# An antibody Fv against the helical face of AdaA

The starting design was an antibody Fv set against a mostly helical surface of AdaA, a bacterial transcriptional activator and DNA repair enzyme.

Target sequence: MLIKHRMTRKAFPKIYLYRRIVYAKLFIDNHYDEKIDLDNIADAAFFSRFHFIRLFHAVYKKTPHQHLSFVRIEKAKLLLTSGLSVSQVCYAVGFESASSFAGLFKRLTGQNPSVYQKDQHKRLTDIAKTPLKYIPNCFAEKKGWR

Starting Fv: VH: QVQLQQSDAELVKPGASVKISCKASGYSSDNYNMHWAKQKPEQGLEWIGYISLSRGNTKYNEKFKGKATLTADKSSSTAYMQLNSLTSEDSAVYFCKRRVFDHWGQGTTLTVSS VL: DIQMTQSPASLSVSVGETVTITCRASENILFQVAWYQQKQGKSPQLLVYAADDLADGVPSRFSGSGSGTQYSLKINSLQSEDFGSYYCQHNIRMSETFGGGTRLEIK

The predicted pose of the binder on its target:
């Protein structure tokens, strides 16, 4: 049986340096909808701007700005199915410009937000009317529905 | 060696304004927030706000909005804090500080007296 | 608005004793706590950041601990140069709030 011990701060000081990077990432995840100044997150964590960006990228393979953009777009995808307008979703996830939101949304998802929203509403309607189309084939065959 | 040098002590009358300076020397261009704090005698430290020297954006403690205005001159590496409509409650030592590497100015004593 | 309550306000102790100073935040502050020492007539100096990381040049007799809403600074085997004022500070939400301070005096 492999016994895992909590690493001590004395033996692994660099791990506690990266703990501050993890907390900065969690801050971004929980405050994505606010006006975030990423230089100030670095300052709050006692990092210089460039040291913060380098370490964050080393851990997450994204810059802090890229991660914020990713989180905002993932949350926007969920909100576009909630009855909010595209404009309302844009500002709800922390963008100040609808054109910036639409451009980034398309770059990350492959679709304009309005097209994505329309397709998701159509998918929900189609699920309600023809649910068998959306049940996994292996389960539907097991039940004899296909 | 990094230093933050603040302007000299001020003695002013109620209702006046004052502008306190904080000159950074020995800094690389890499680190950019200057914070300000107030300390009254027999009282603790109180955060006023910060200014980003790289972007010029500010954030203020709500208590100090309208009282304090933070500015910076990037070419001289100097941050400024202007305090307006001074009262005796503004009499304090004011510090500039930087979080990375823990640099504090020496403090500027402001005395507001009739 | 996140409050910091620091205790005790003052403490009278002898050289060689162990001291603990506590700060309580009104919300979880996710280890975003710093501790500062201020000697009379001087600017504050950082002792601990990120709740438990010792700043460069600070003696190992100082240590920070805590989580959630409660954090502590401990001074083991107190030395004569350790007397002065101590402040906790949180910096969550990119603002700063200082605790009320603790004056550590020689007995």
């Amino acid at each position: 049986m492999l016994i895992k011990h909590r690493m001590t701060r004395k033996a692994f000081p660099k791990i506690y340096l990266y703990r501050r990077i993890v907390y900065a990432k969690l801050f971004i995840d929980n405050h994505y909808d606010e006006k975030i100044d990423l230089d100030n997150i670095a300052d709050a964590a006692f990092f210089s701007r460039f040291h913060f960006i380098r370490l964050f990228h080393a851990v997450y393979k994204k810059t802090p700005h890229q991660h914020l953009s990713f989180v905002r777009i993932e949350k926007a995808k969920l909100l576009l199915t909630s009855g909010l307008s595209v404009s309302q979703v844009c500002y709800a996830v922390g963008f100040e410009s609808a054109s910036s939101f639409a451009g980034l949304f398309k770059r990350l998802t492959g679709q304009n937000p309005s097209v994505y929203q329309k397709d998701q509403h159509k998918r929900l309607t189609d699920i309600a009317k023809t649910p068998l189309k959306y049940i996994p084939n292996c389960f539907a065959e097991k039940k004899g529905w296909r | 060696q990094v230093q933050l040098q603040q302007s000299d002590a001020e003695l002013v009358k109620p209702g006046a304004s004052v502008k306190i300076s904080c000159k950074a020397s020995g800094y690389s261009s890499d680190n950019y927030n200057m914070h300000w704090a107030k300390q009254k005698p027999e009282q603790g430290l109180e955060w006023i706000g910060y200014i980003s020297l790289s972007r010029g954006n500010t954030k203020y403690n709500e208590k100090f909005k309208g009282k304090a205005t933070l500015t910076a001159d990037k070419s001289s590496s100097t941050a400024y804090m202007q305090l307006n409509s001074l009262t005796s409650e503004d009499s304090a030592v004011y510090f500039c500080k930087r979080r990375v590497f823990d640099h504090w100015g020496q403090g500027t004593t402001l005395t507001v007296s009739s | 608005d996140i409050q910091m309550t620091q205790s005790p306000a003052s403490l009278s102790v002898s050289v060689g004793e162990t001291v603990t100073i506590t700060c309580r935040a009104s919300e979880n502050i996710l280890f975003q706590v710093a501790w500062y020492q201020q000697k009379q007539g001087k600017s504050p100096q950082l002792l601990v950041y990120a709740a438990d990381d010792l700043a460069d040049g600070v003696p190992s007799r100082f240590s920070g601990s805590g989580s959630g809403t409660q954090y502590s600074l401990k001074i083991n085997s107190l030395q004569s140069e350790d007397f002065g004022s101590y402040y906790c500070q949180h910096n969550i939400r990119m603002s700063e709030t200082f605790g009320g301070g603790t004056r550590l005096e020689i007995k």

All structures and binding effects described here were computed, not measured. Numbering runs sequentially along each chain. Antibody residues are marked VH or VL, and unmarked residues belong to the target.

VH lay along a polar stretch containing Asp37, Asn40 and Asp43, with VH Arg99 salt-bridged to Asp43. VH Val100, VL Leu46 and VL Tyr49 gathered around Phe46. VL Phe31 rested against Tyr23, while VL Asp52 and VL Asp53 faced a basic patch of Arg9, Arg19 and Arg20.

## VL and the Tyr23 helix

The mutant VL F31Y/Y49S was predicted to be harmful. VL Phe31 had touched Tyr23, and VL Tyr49 had covered Arg20 and Phe46. The mutant could not be placed reliably, so its contacts were unknown. Losing the ring at VL 49 was a plausible cause, though the added hydroxyl at VL 31 could have contributed.

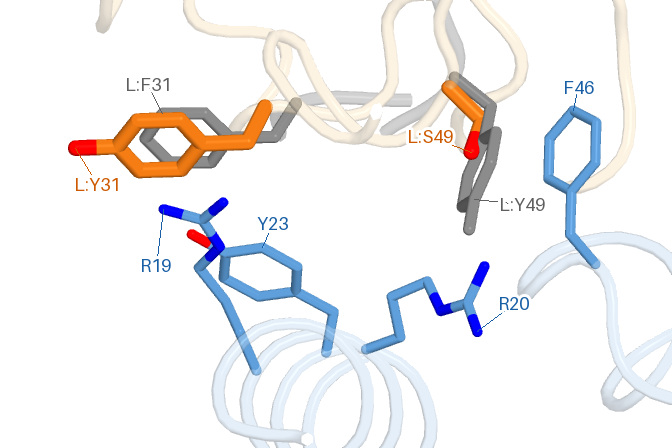
VL Y49S/F31Y near Arg19, Arg20, Tyr23 and Phe46, with old side chains gray, new ones orange and target residues blue. Here and below, any dashes link polar atoms that lie close in one sampled model; some don't hold up in repeat predictions, and the text doesn't count them.

VL Q32M/I92W was predicted to be helpful and became the running best. Neither original residue had held a steady contact. VL Met32 now lay against Tyr23, and VL Trp92 against Phe27 and His31, suggesting that these rings offered unused surface for large nonpolar side chains. Nearby, VL Arg93 gained a salt bridge to Glu34, and VL Asp53 traded Arg20 for Arg19.

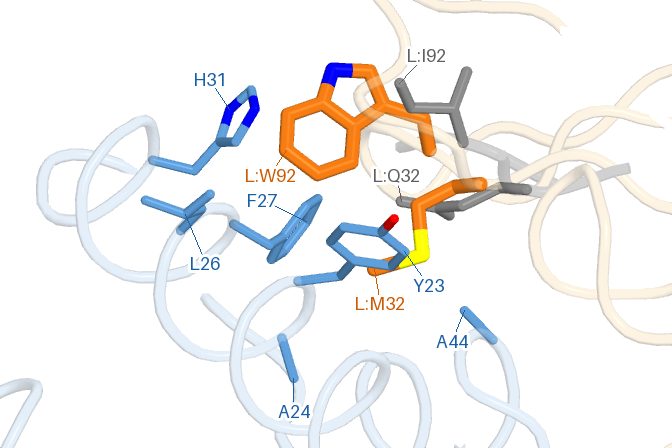
VL Q32M/I92W beside Tyr23, Phe27 and His31.

## The acidic loop and the flanking contacts

For VH S52K with VL R93Q, the prediction was severely harmful. VH Ser52 had only grazed Asp39, whereas VL Arg93 had leaned on His31 and paired with Glu34. No dependable complex emerged. Glutamine could not have preserved that ion pair, and lysine may have been too long for its site.

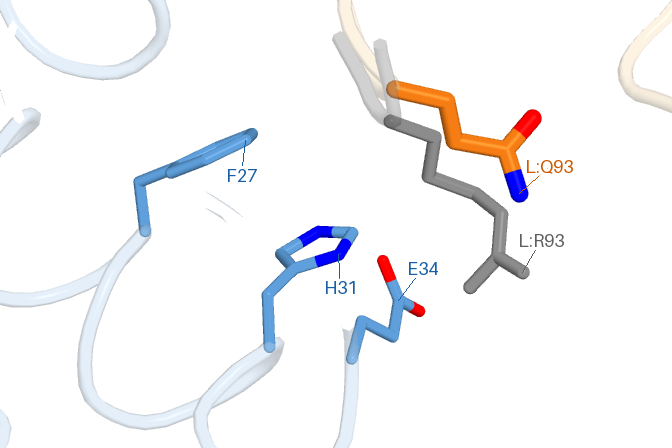
VL R93Q beside Phe27, His31 and Glu34.

Combining VH N57R with VL L30A was predicted to be harmful. The arginine turned a hydrogen bond with Asp37 into a salt bridge, while the alanine gave up the leucine's contact with Leu26 and merely brushed Tyr23. An exposed ion pair often gains little in water, and may not have repaid the lost packing.

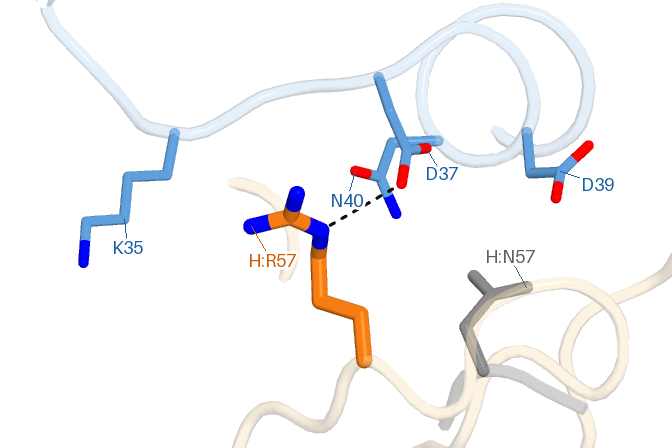
VH N57R near Asp37, Asp39 and Asn40.

VH D30G with VL M32L was also predicted to be harmful. VH Asp30 had been in light contact with Ser48 and Phe50, and VL Met32 had rested on Tyr23. The mutant's position was uncertain. Branched leucine might have fitted less well than flexible methionine, or glycine might have loosened CDR-H1.

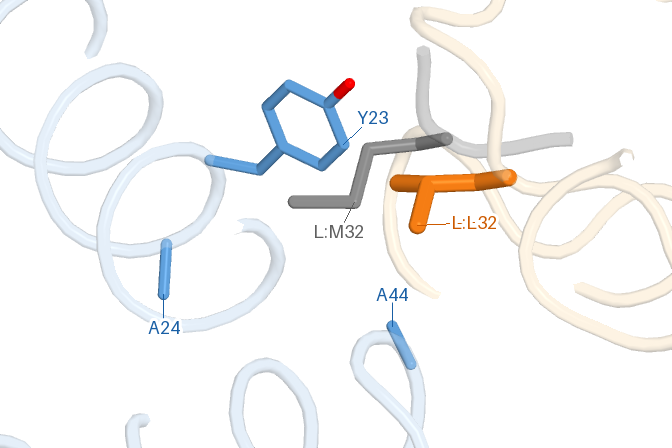
VL M32L near Tyr23, Ala24 and Ala44.

## Around Asp43 and Phe46

The pairing of VH R99N with VL A55D was predicted to be very harmful, and gave no trustworthy placement. VH Arg99 had lain against Asp43 and Phe46 and offset the aspartate's charge, which asparagine could not do. VL Ala55 had made no lasting contact, but a new charge there could have acted indirectly.

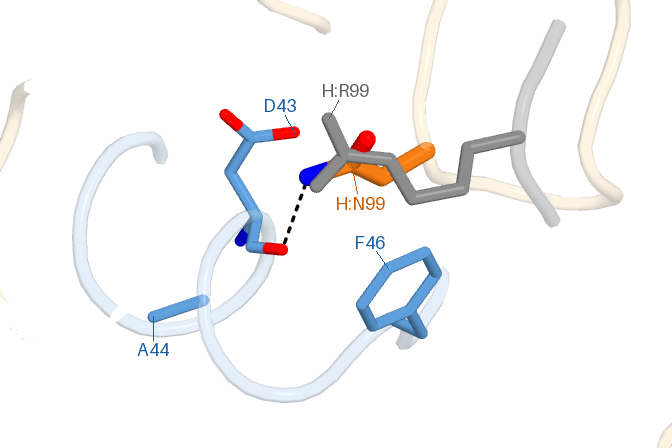
VH R99N near Asp43, Ala44 and Phe46.

VL Y49D/D53G was likewise predicted to be strongly harmful. It removed both the ring covering Arg20 and Phe46 and the carboxylate paired with Arg19, and the binding mode was left unresolved. An aspartate at VL 49 might suit Arg20 in charge, but would be a poor neighbor for Phe46.

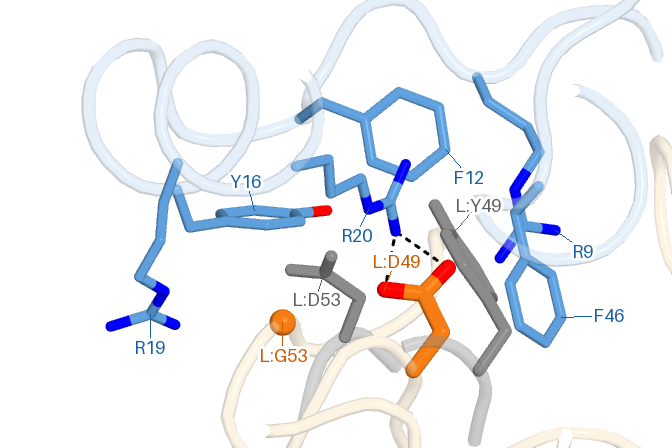
VL Y49D/D53G near Arg9, Arg19, Arg20 and Phe46.

VH N31D/V100I was predicted to be harmful. VH Asp31 turned a glancing contact with Arg49 into a salt bridge, and VH Ile100 reached Phe46 and Ser48 as well as the valine's partner, Phe47. VL Asp52 lost a backbone hydrogen bond to Arg9, but the contacts did not clearly explain the decline.

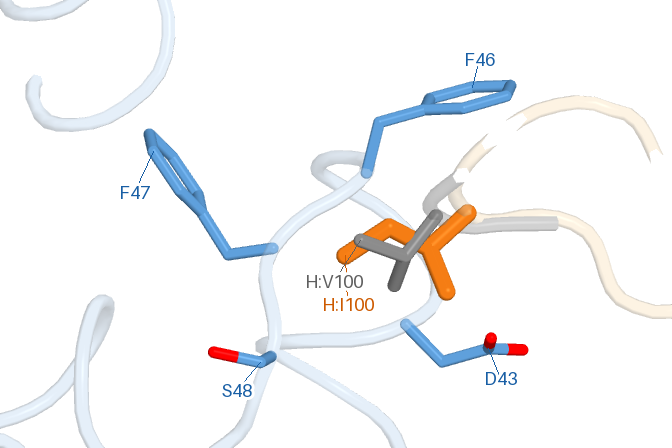
VH V100I near Phe46, Phe47 and Ser48.

Replacing two arginines in VH R55S/R99S was predicted to be harmless, with no clear gain, so the running best stayed. VH Arg55 had paired with Asp39 but sat close to the like charge of Arg49, and serine removed both interactions. VH Ser99 hydrogen-bonded to Asp43 in place of the salt bridge, while VL Ala50 picked up Phe46. In this setting, a small hydrogen-bond donor apparently sufficed at VH 99.

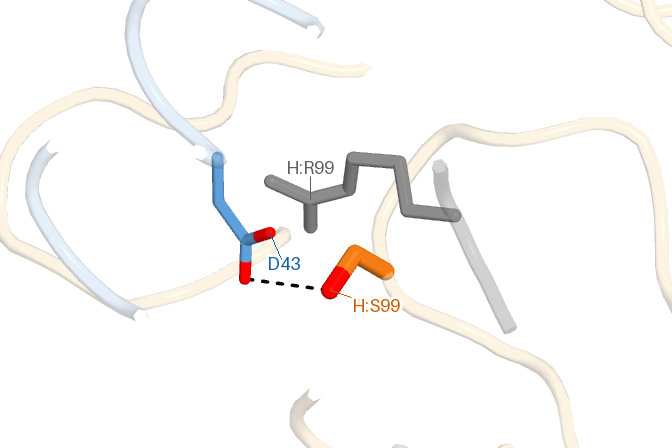
VH R99S beside Asp43, with the old binder laid onto the new pose.

VH S52N with VL N91H was predicted to be helpful and became the running best. VH Asn52 hydrogen-bonded to Asp39, which serine had scarcely reached. VL His91 kept the asparagine's hydrogen bond to the Ala44 backbone and added contact with Phe46. Both seemed to extend reach modestly while staying polar, although their contributions could not be separated.

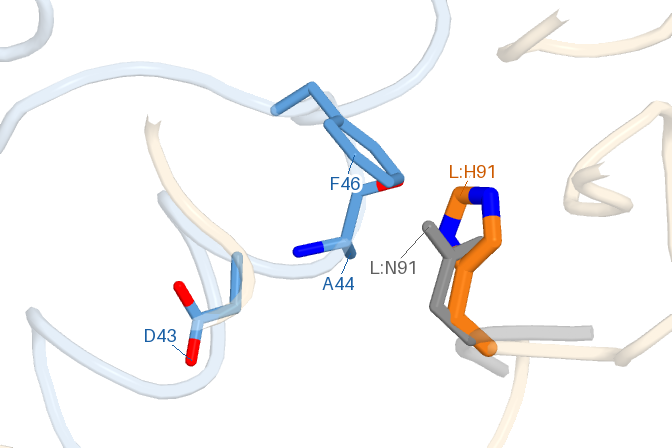
VL N91H near Asp43, Ala44 and Phe46.

When VH R99S was joined to VL H91G, the mutant was predicted to be highly harmful. VH Ser99 again hydrogen-bonded to Asp43 and gave up Phe46. VL Gly91 lost the histidine's hold on Ala44 and Phe46, and VL Leu46 also left Phe46. Since the serine had been tolerated earlier, the glycine, or the combined loss around Phe46, was the likelier cause.

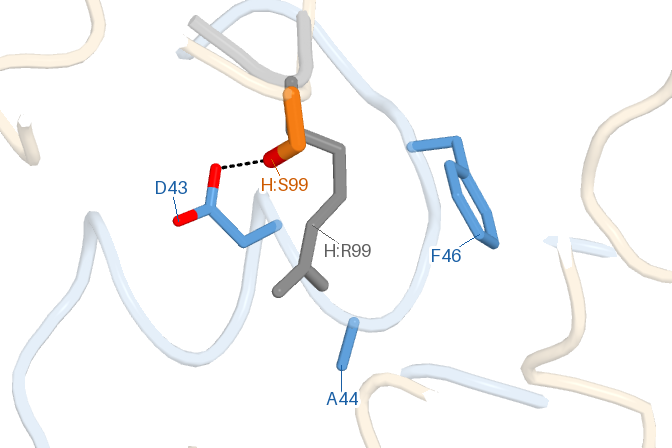
VH R99S near Asp43, Ala44 and Phe46.

VH N33L with VL E96R was predicted to be helpful, and replaced the running best. VH Leu33 settled against Asp39 and Asp43, which the asparagine had only skimmed. VL Glu96 had lacked a stable partner, whereas VL Arg96 formed a salt bridge with Asp43, hydrogen-bonded to the Asn40 backbone and touched Ala44. The charge reversal plausibly suited this acidic surface. VH Asp30 also gained hydrogen bonds to Ser48 and the Phe50 backbone.

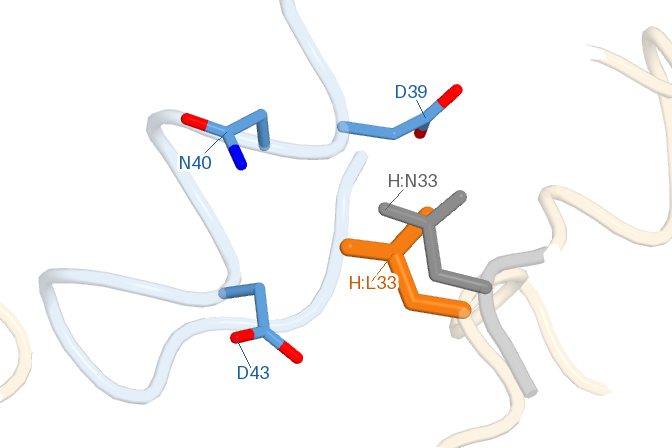
VH N33L near Asp39, Asn40 and Asp43.

VH V100Y with VL R96K was predicted to be harmful. The tyrosine kept Phe46 and Phe47 and added Ser48, but the lysine retained only a faint contact with Asp43. Positive charge alone seemed insufficient, perhaps because arginine's broad guanidinium group can span several partners. Crowding by the tyrosine also remained possible.

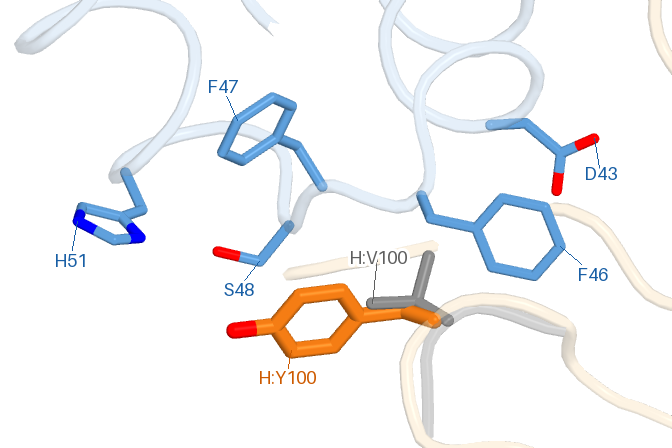
VH V100Y near Phe46, Phe47 and Ser48.

## CDR-H1 and the rim

The mutant VH D30W/H35N was predicted to be markedly harmful. Tryptophan kept contact with Arg49 but lost the aspartate's hydrogen bonds along Ser48, Arg49 and Phe50. VH Asn35, shorter than histidine, no longer reached Asp43. VH Arg99 and VH Asn57 lost hydrogen bonds too, suggesting a wider shift of VH.

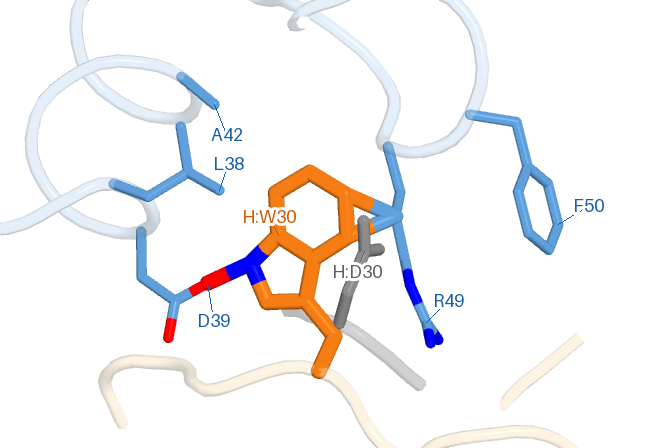
VH D30W near Asp39, Arg49 and Phe50, with the old binder laid onto the new pose.

A strongly harmful effect was also predicted for VH L33V/H35D. Valine fell short of the leucine's contacts with Asp39 and Asp43. VH Asp35 lost the hydrogen bond to Asp43 and presumably brought a like charge near it. Both replacements of VH His35 thus broke the same bond, though neither was tested alone.

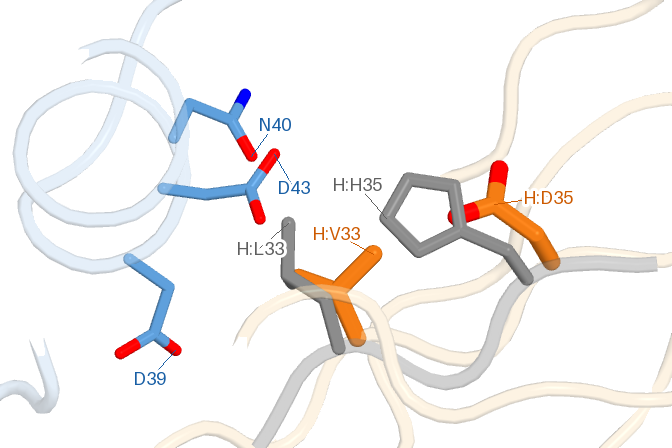
VH L33V/H35D near Asp39, Asn40 and Asp43.

VH F101Y with VL L30M was predicted to be harmless, and was not carried forward. Either ring at VH 101 only brushed Ser48. VL Leu30 had by then no steady contact, and methionine just grazed Leu26. Such marginal positions seemed to tolerate conservative changes.

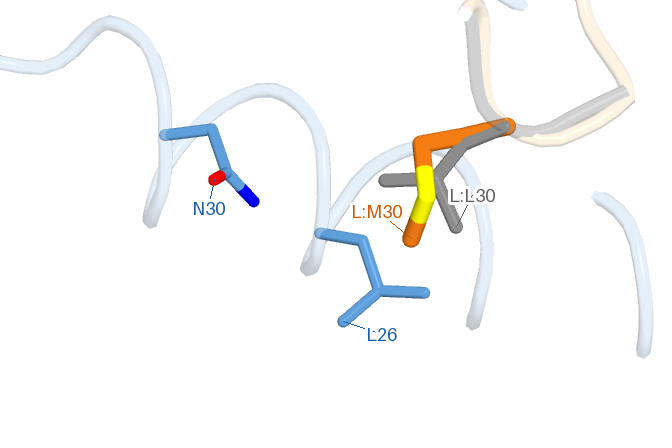
VL L30M near Leu26 and Asn30.

VH R55S with VL F31H was predicted to be harmless as well, leaving the running best in place. The serine dropped a salt bridge with Asp37, which gained a hydrogen bond from VH Asn52 instead. VL His31 preserved the phenylalanine's ring contact with Tyr23 and added a hydrogen bond. These exchanges apparently balanced.

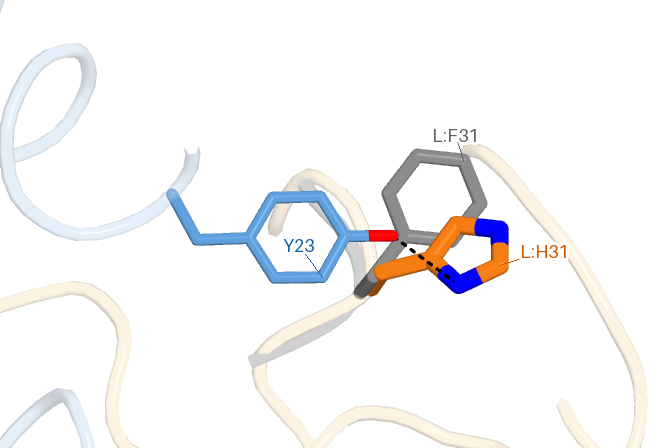
VL F31H beside Tyr23.

## What the AdaA surface wants

The best design carried VH N33L/S52N and VL Q32M/N91H/I92W/E96R. It was predicted to bind far better than the starting Fv, with a confidently modelled interface.

Final Fv: VH: QVQLQQSDAELVKPGASVKISCKASGYSSDNYLMHWAKQKPEQGLEWIGYINLSRGNTKYNEKFKGKATLTADKSSSTAYMQLNSLTSEDSAVYFCKRRVFDHWGQGTTLTVSS VL: DIQMTQSPASLSVSVGETVTITCRASENILFMVAWYQQKQGKSPQLLVYAADDLADGVPSRFSGSGSGTQYSLKINSLQSEDFGSYYCQHHWRMSRTFGGGTRLEIK

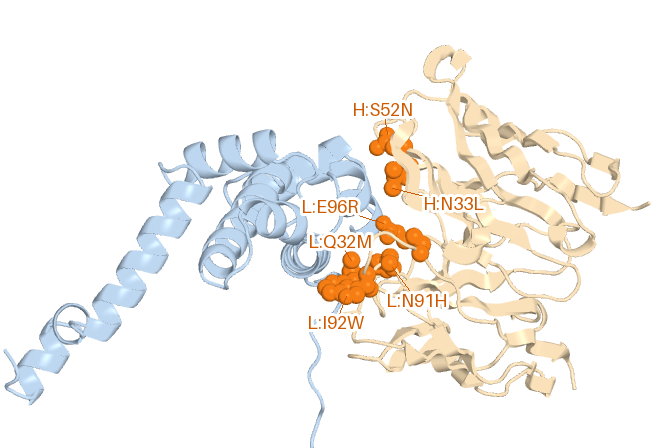
The final complex, with the target pale blue, the binder pale orange and side chains that differ from the start as orange spheres.

Because mutations came in pairs, preferences at single positions remained inferences. Around Asp43, the predictions favored hydrogen-bond donors and positive charge, supplied by VH His35, VH Arg99 and VL Arg96, with VH Leu33 alongside. Asp39 suited the amide of VH Asn52, and the stretch from Ser48 to Phe50 suited the small, polar VH Asp30.

The target's rings called for nonpolar or aromatic cover. Phe46 was enclosed by VH Val100, VL Leu46, VL Tyr49 and VL His91. Tyr23 took methionine at VL 32 and phenylalanine or histidine at VL 31, while Phe27 and His31 took VL Trp92. At the edges, VL Asp52 and VL Asp53 complemented the basic patch, and VL Arg93 complemented Glu34.

The predictions disfavored mutants that stripped the cover from Phe46, shortened side chains facing Asp43 at VH 33 or VH 35, enlarged VH Val100, or put lysine in place of VL Arg96. Peripheral salt bridges were no sure gain, since those added at VH 31 and VH 57 came without improvement and those of VH Arg55 appeared dispensable.